# Mutating a minibinder against a RiboL-PSP-HEPN domain protein

The target is a RiboL-PSP-HEPN domain-containing protein from Rhodobacterales.

Target sequence: MLTKTRSTAALVEELIDRSASQAPGDRALLEAVVSGYLAAVAYAEVERTVETILTNRFQEINDEKVSNFIAETWGKKQGRISKSDIANLAKQFGDQCKAQFNNTIDAQHETFYYNLLKCRHDLAHGEPRNETLLTAKNGIIAAEKLLEALEQSIKQ

Starting binder: EEKEERKEEKEDEKEEDKAIAKFWKKFLHILIKIVLSIMKKDGFSHKDVKKLLEIFEKALDKYDSGKDGGRESALDIFHEVLKKFLKFLKKR

Modelled complex:
Amino acid sequence: MLTKTRSTAALVEELIDRSASQAPGDRALLEAVVSGYLAAVAYAEVERTVETILTNRFQEINDEKVSNFIAETWGKKQGRISKSDIANLAKQFGDQCKAQFNNTIDAQHETFYYNLLKCRHDLAHGEPRNETLLTAKNGIIAAEKLLEALEQSIKQ
Amino acid sequence: EEKEERKEEKEDEKEEDKAIAKFWKKFLHILIKIVLSIMKKDGFSHKDVKKLLEIFEKALDKYDSGKDGGRESALDIFHEVLKKFLKFLKKR
């Protein structure tokens, strides 16, 4: 899960490592910028992964016309993923699904995912601050946990 | 209250994607500055630098056009720039 994000994280880490001999200010700026970029990649892949999880679940409906209608209707409605949208998707399948999701996820996962979204937000405003590779990697791990929890919570 | 904030965040995120596409020009300039500094130390040729700048220019054209909604296409181009840069470093 998040294969492109992990591939990008490896490239970013190698770039940071190869900049080790640069001036500390230049190294810090590079790390902040590429970590913000990694967060943007991660967010885009999270959005695509949510779409895949839901589409796969809808395909399990043993009625092709109904499953296609639901997938098309949801696909037009789903735009961007906010810090709490994944949990709300689980609730849309029922309160029991949200409860199962919440039992799998703890506050640390939500905090790390929120920090990942903030890295992307800071990049968009041209102010890459407090962005480190560690912050982005922790956010990516948390994002995978949230996606796995969503997928598991909505299974039959 | 929380639901209203999430709705506004979704709309703000769409505008952030446009801002991210615009920001890529500044981001790529910063990256190229650092890449050239590293390449100078590693003895990269002037032709290698020119080739990287051509890829960078293509990425900027994609951001400026705003076609395809910008985000994933621009991210893919930047990913390829990183791969090519690291490949050049490994050859040195």
């Amino acid at each position: 899960m998040l294969t492109k994000t992990r591939s990008t994280a490896a490239l970013v880490e190698e770039l940071i490592d190869r900049s080790a001999s640069q001036a500390p200010g230049d190294r810090a700026l590079l790390e902040a910028v590429v970590s913000g970029y990694l967060a943007a990649v991660a967010y885009a892949e999270v959005e695509r992964t949510v779409e895949t999880i839901l589409t796969n679940r809808f395909q399990e409906i043993n009625d092709e016309k109904v499953s296609n209608f639901i997938a098309e209707t949801w696909g037009k409605k789903q735009g961007r993923i906010s810090k709490s949208d994944i949990a709300n998707l689980a609730k849309q399948f029922g309160d029991q699904c949200k409860a199962q999701f919440n039992n799998t996820i703890d506050a640390q996962h939500e905090t790390f995912y929120y920090n990942l979204l903030k890295c992307r937000h800071d990049l968009a405003h041209g102010e890459p601050r407090n962005e480190t590779l560690l912050t982005a990697k922790n956010g990516i791990i948390a994002a995978e946990k949230l996606l796995e929890a969503l997928e598991q919570s909505i299974k039959q | 209250e929380e639901k209203e904030e999430r709705k506004e965040e979704k709309e703000d995120e769409k505008e952030e994607d446009k801002a991210i596409a615009k920001f890529w020009k500044k981001f790529l300039h910063i990256l190229i500055k650092i890449v050239l500094s590293i390449m100078k130390k590693d003895g990269f040729s002037h032709k290698d630098v020119k080739k990287l700048l051509e890829i960078f220019e293509k990425a900027l054209d994609k951001y400026d056009s705003g076609k395809d909604g910008g985000r994933e296409s621009a991210l893919d181009i930047f990913h390829e720039v990183l791969k090519k840069f690291l490949k050049f470093l490994k050859k040195r």

All structures and effects on binding described here come from computation, not from experiment.

## 1. p.Leu86Val

The mutation p.Leu86Val, in binder helix 3, is computed to be strongly favorable and sets the new baseline. Leucine lies against target Leu11, Glu14 and Leu15; the shorter valine no longer reaches Leu15. In helix 1, binder Lys26 gains a hydrogen bond to the target Gly126 backbone, and binder Phe27 meets target Gly126 and Pro128. The smaller side chain may let the whole binder settle better, although binder Lys90 loses its salt bridge to target Glu14.

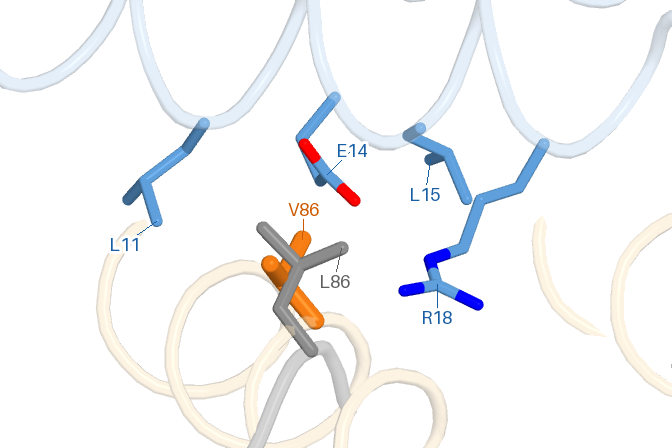
The p.Leu86Val site beside target Leu11, Glu14, Leu15 and Arg18, with the old side chain gray, the new one orange and target residues blue. Dashes in these pictures mark polar contacts in a single prediction; the text counts only contacts that most of the models share.

## 2. p.Phe23Tyr and p.Asp76Asn

With p.Phe23Tyr and p.Asp76Asn, the design is predicted to bind worse than the baseline. In helix 1, Phe23 rests on target Ala124, His125 and Gly126, whereas the more polar tyrosine only grazes Tyr37 and Ala124. In helix 3, neutralizing Asp76 reduces its salt bridge with target Lys4 to a hydrogen bond. Either loss could be responsible.

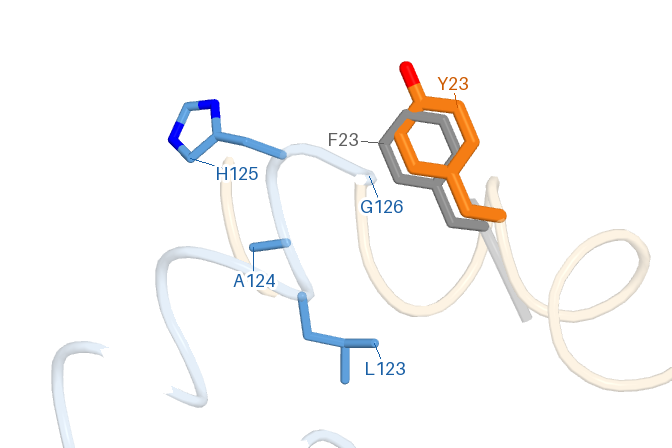
The p.Phe23Tyr site with target Leu123, Ala124, His125 and Gly126.

## 3. p.Glu13Trp and p.Lys41Glu

Combining p.Glu13Trp and p.Lys41Glu in helix 1 is computed to be neutral, so the baseline stands. Glu13 hydrogen-bonds to target Tyr43, Ser82 and Ser84 but sits near the like-charged Glu47. Tryptophan trades all this for packing against Tyr43, Gly79, Arg80 and Arg120. Binder position 41 exchanges a hydrogen bond to the target Ser21 backbone for bonds to Ser21 and Gln22. Gains and losses may cancel.

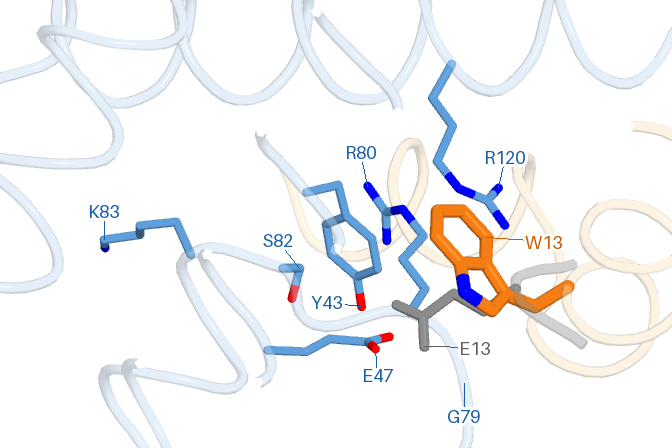
The p.Glu13Trp site among target residues including Tyr43, Glu47, Arg80 and Arg120.

## 4. p.Glu16Asp

The helix 1 mutation p.Glu16Asp underperforms in silico and is dropped. Aspartate keeps glutamate's salt bridge to target Arg120, its hydrogen bond to His121 and its packing against His121 and Ala124. However, binder Phe23 loses target Ala124, and binder Phe27 loses Pro128. Holding the same partners with a shorter side chain may pull the helix out of place.

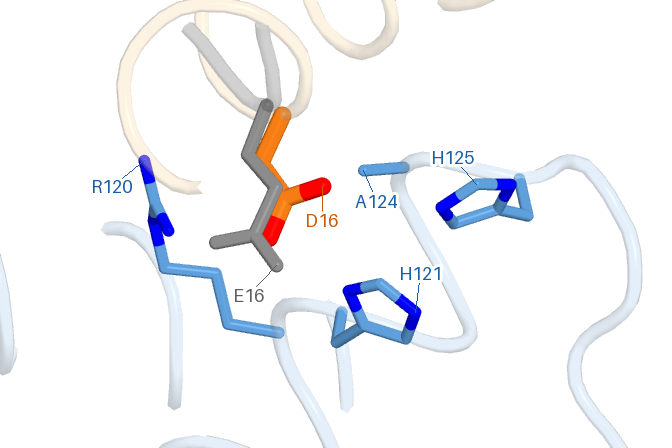
The p.Glu16Asp site with target Arg120, His121, Ala124 and His125.

## 5. p.Ile38Phe and p.Glu72Asp

Together, p.Ile38Phe and p.Glu72Asp are computed to be unfavorable, and neither is kept. Both retain their target partners: Ser19 and Gln22 for position 38 in helix 1, and a salt bridge with Arg48 for position 72 in helix 3. Binder Phe27, though, separates from target Leu123, Gly126 and Pro128. The bulkier ring or the shorter acid may shift the binder.

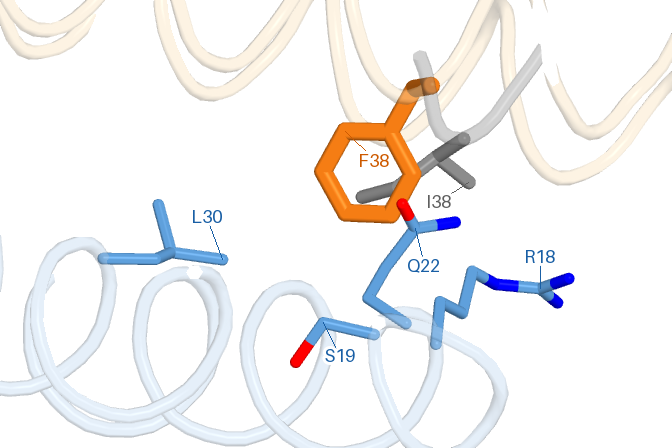
The p.Ile38Phe site with target Arg18, Ser19, Gln22 and Leu30.

## 6. p.Leu75Ile and p.Val86Leu

Pairing p.Leu75Ile with the reversion p.Val86Leu underperforms the baseline in silico. In helix 3, Leu75 nestles against target Tyr37, Ala40 and Val41 and makes a backbone hydrogen bond with Tyr37. Isoleucine, which branches closer to the backbone, keeps only Val41. Leu86 regains target Leu15, but the reversion undoes a strongly favorable mutation and could explain the decline alone.

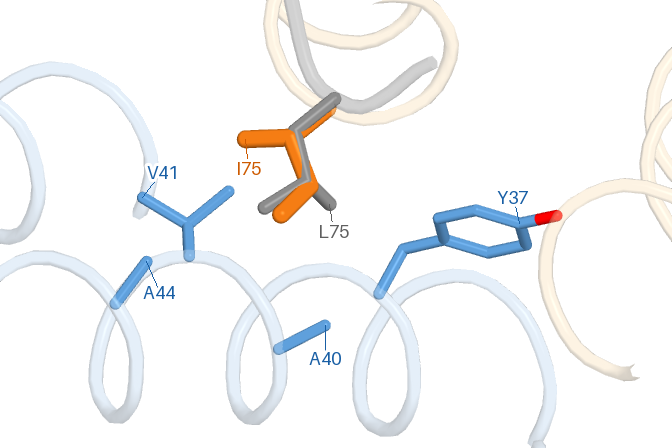
The p.Leu75Ile site with target Tyr37, Ala40, Val41 and Ala44.

## 7. p.Glu16Gln and p.His79Leu

Worse binding is predicted for p.Glu16Gln with p.His79Leu, leaving the baseline in place. Uncharged Gln16 loses the salt bridge to target Arg120 and the hydrogen bond to His121, retaining only Ala124. In helix 3, Leu79 gives up histidine's hydrogen bond to target Thr8 while lying against Lys4 and Thr8. The lost charge pair is a plausible cause, though it is not tested separately.

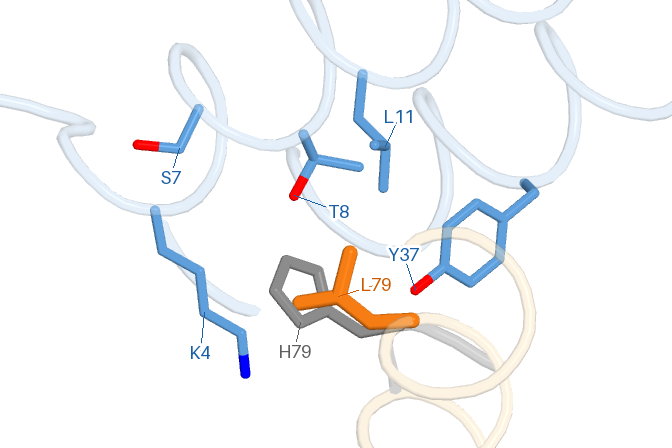
The p.His79Leu site with target Lys4, Ser7, Thr8, Leu11 and Tyr37.

## 8. p.Asp76Val

On its own, p.Asp76Val is computed to be unfavorable and is discarded. Aspartate forms a salt bridge with target Lys4, which the nonpolar valine merely brushes. No other contact changes, suggesting that this charge pair matters, as design 2 also hints.

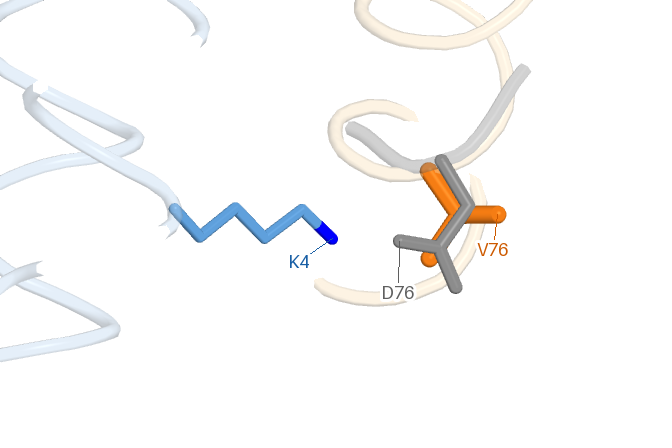
The p.Asp76Val site with target Lys4.

## 9. p.Glu13Gln and p.Lys90Arg

The design carrying p.Glu13Gln and p.Lys90Arg matches the baseline in silico and does not replace it. Gln13 abandons the hydrogen bonds to target Tyr43, Ser82 and Ser84, escapes repulsion from Glu47 and leans on Arg80. In helix 3, Arg90 adds a salt bridge to lysine's existing contact with target Glu14. These changes may offset each other, or each may matter little.

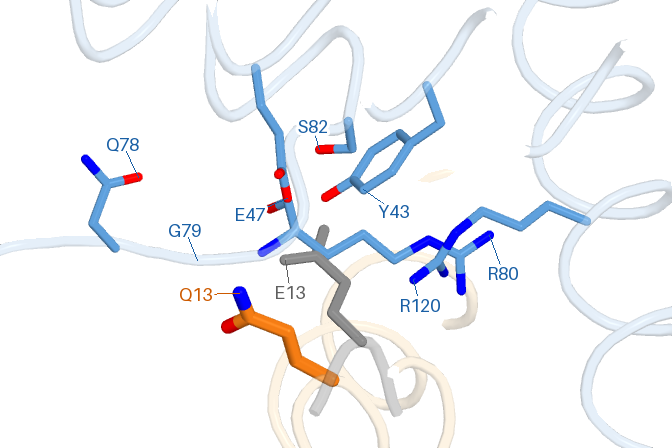
The p.Glu13Gln site among target residues including Tyr43, Glu47, Arg80 and Ser82.

## 10. p.Ser37Asp and p.Phe78Val

Introducing p.Ser37Asp and p.Phe78Val gives a design predicted to bind worse, which is set aside. In helix 1, serine's hydrogen bond to target Gln22 dwindles to a marginal contact with aspartate. In helix 3, Val78 still meets target Tyr37, but offers less surface than an aromatic ring. Helix 1 also loses contacts with target Leu29 and Gly126, so either mutation may disturb the wider fit.

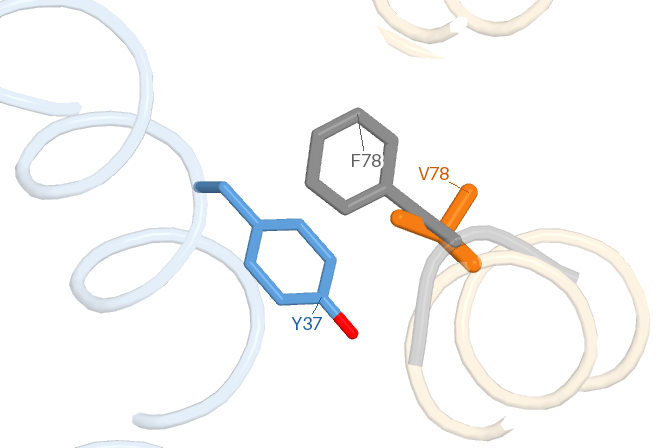
The p.Phe78Val site with target Tyr37.

## 11. p.His79Gly and p.Lys83Glu

The helix 3 pair p.His79Gly and p.Lys83Glu outperforms the baseline in silico and takes its place. Glycine loses histidine's hydrogen bond and packing with target Thr8 but keeps the backbone hydrogen bond to Tyr37. Glu83, like lysine, lies against target Leu11. Elsewhere, binder Glu9 gains target Arg80, while binder Arg71 and Leu75 lose target Ala44 and Val41, respectively. These contacts do not explain the gain; reduced crowding or the charge reversal might.

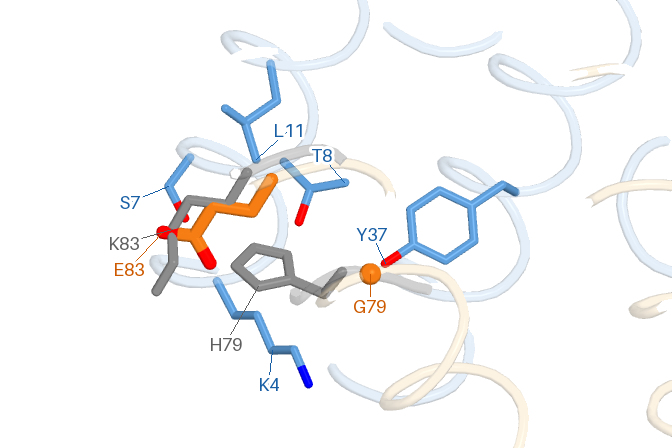
The p.His79Gly and p.Lys83Glu sites with target Lys4, Ser7, Thr8, Leu11 and Tyr37.

## 12. p.Glu9Met and p.Glu13Gln

Applied to the new baseline, p.Glu9Met and p.Glu13Gln are predicted to leave binding about the same and are not adopted. In helix 1, Glu9 touches target Gly79 and Arg80 and hydrogen-bonds to the Arg80 backbone; methionine finds no lasting partner. Binder position 13 makes only faint contacts before and after. This edge of the interface seems to contribute little.

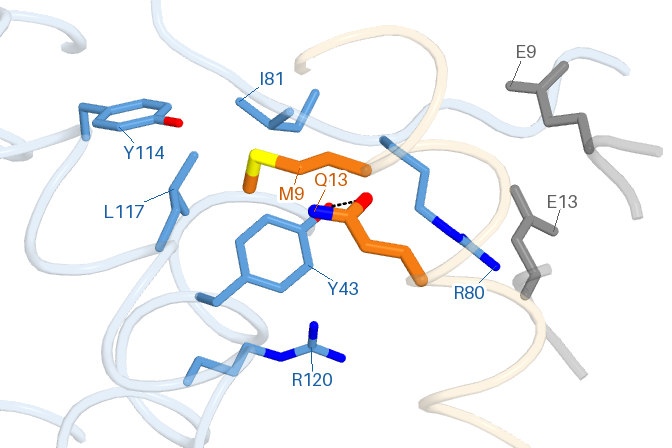
The p.Glu9Met and p.Glu13Gln sites near target Tyr43, Arg80, Ile81 and Arg120, with the old binder superimposed on the new pose.

## 13. p.Arg6Lys

The mutation p.Arg6Lys is computed to be neutral, and the baseline remains. Near the start of helix 1, arginine only skims target Arg80, and lysine makes no persistent contact. Exchanging positive side chains this far out probably leaves the interface undisturbed.

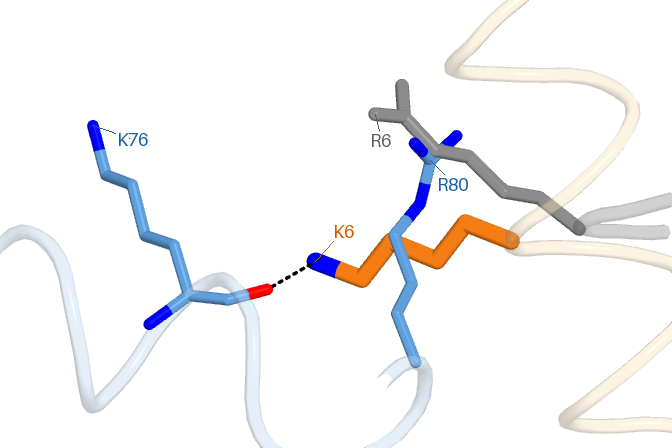
The p.Arg6Lys site with target Lys76 and Arg80.

## 14. p.Arg71Tyr and p.Glu72Asp

In silico, p.Arg71Tyr with p.Glu72Asp performs on a par with the baseline, which is retained. In helix 3, Arg71 forms a salt bridge with target Glu47 but lies near the positive Arg120; tyrosine instead hydrogen-bonds to Arg120. Asp72 loses glutamate's salt bridge to target Arg48. Relief of repulsion may compensate for the lost bridges, or these may be worth little.

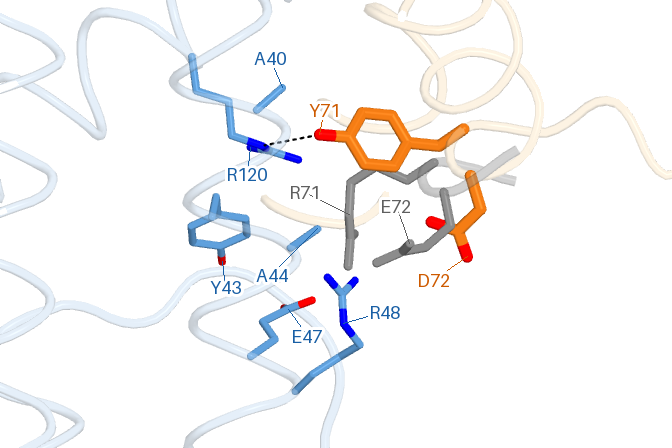
The p.Arg71Tyr and p.Glu72Asp sites with target residues including Ala44, Glu47, Arg48 and Arg120.

## 15. p.Phe23Ile and p.Trp24Met

With p.Phe23Ile and p.Trp24Met in helix 1, the design is predicted to bind better and becomes the baseline. Position 23 moves from target Ala124, His125 and Gly126 to Leu123. Met24 keeps tryptophan's contact with target Tyr37 but releases Leu123. Nearby, binder Asp17 gains a salt bridge to target Arg120, and binder Ile20 reaches Arg120 and Leu123. Replacing the rings with smaller hydrophobic side chains may let the helix sit closer, though neither mutation can be credited alone.

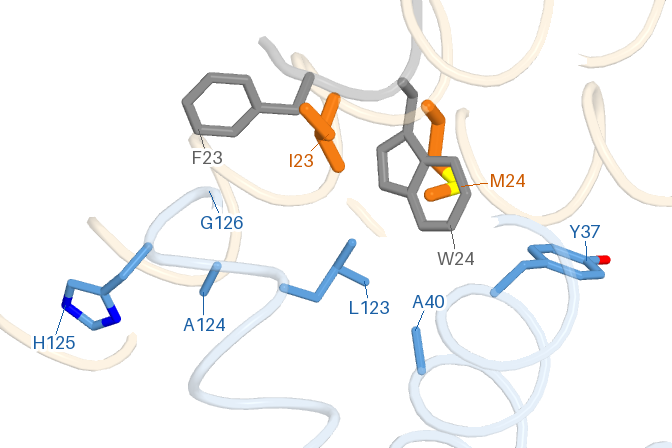
The p.Phe23Ile and p.Trp24Met sites with target residues including Tyr37, Leu123, Ala124 and Gly126.

## 16. p.Glu13Gln

Tested alone, p.Glu13Gln makes no appreciable difference to predicted binding and is not carried forward. Here Glu13 lies against target Gly79 and Arg80 and hydrogen-bonds to the Arg80 backbone, whereas glutamine bonds to Glu47. Binder Ile20 and Ile23 lose target Leu123 without evident net cost. Position 13 appears tolerant, consistent with its shifting partners across designs.

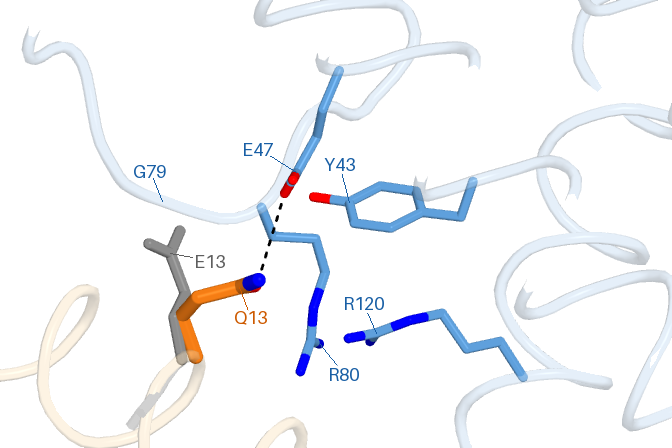
The p.Glu13Gln site with target Tyr43, Glu47, Gly79, Arg80 and Arg120.

## What the predictions favor

The best design is design 15, carrying p.Phe23Ile, p.Trp24Met, p.His79Gly, p.Lys83Glu and p.Leu86Val. It is predicted to bind far better than the starting binder, with a confidently modelled interface.

Final binder: EEKEERKEEKEDEKEEDKAIAKIMKKFLHILIKIVLSIMKKDGFSHKDVKKLLEIFEKALDKYDSGKDGGRESALDIFGEVLEKFVKFLKKR

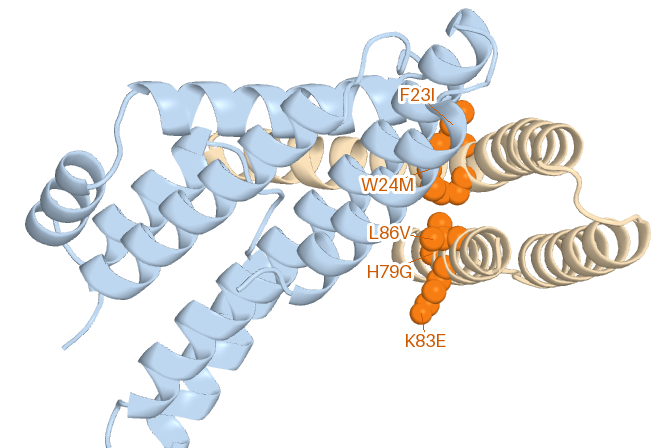
The final complex, with the target pale blue, the binder pale orange and side chains that differ from the start as orange spheres.

The predictions favor a hydrophobic face spanning binder helices 1 and 3. Binder Met24, Leu75, Phe78 and Leu82 surround target Tyr37, while binder Ile20, Ile23 and Phe27 cover the target patch around Leu123. Binder Ile30 and Ile34, never varied, extend this face over target Leu29, Leu30 and Val33. Smaller side chains are favored at several binder sites: valine over leucine at 86, isoleucine with methionine at 23 and 24, and glycine at 79 when paired with Glu83.

Among polar contacts, the predictions favor a full-length glutamate at binder position 16, facing target Arg120 and His121, and aspartate at 76, facing target Lys4. Shortening the first or making the second nonpolar is computed to be unfavorable. Binder Tyr23, Asp37, Phe38, Ile75, Val78 and Leu79 also warrant caution, although each appears only in an unfavorable pair. The mutations tried at binder positions 6, 9, 13, 41, 71 and 90, mostly in pairs, bring little net change in predicted binding.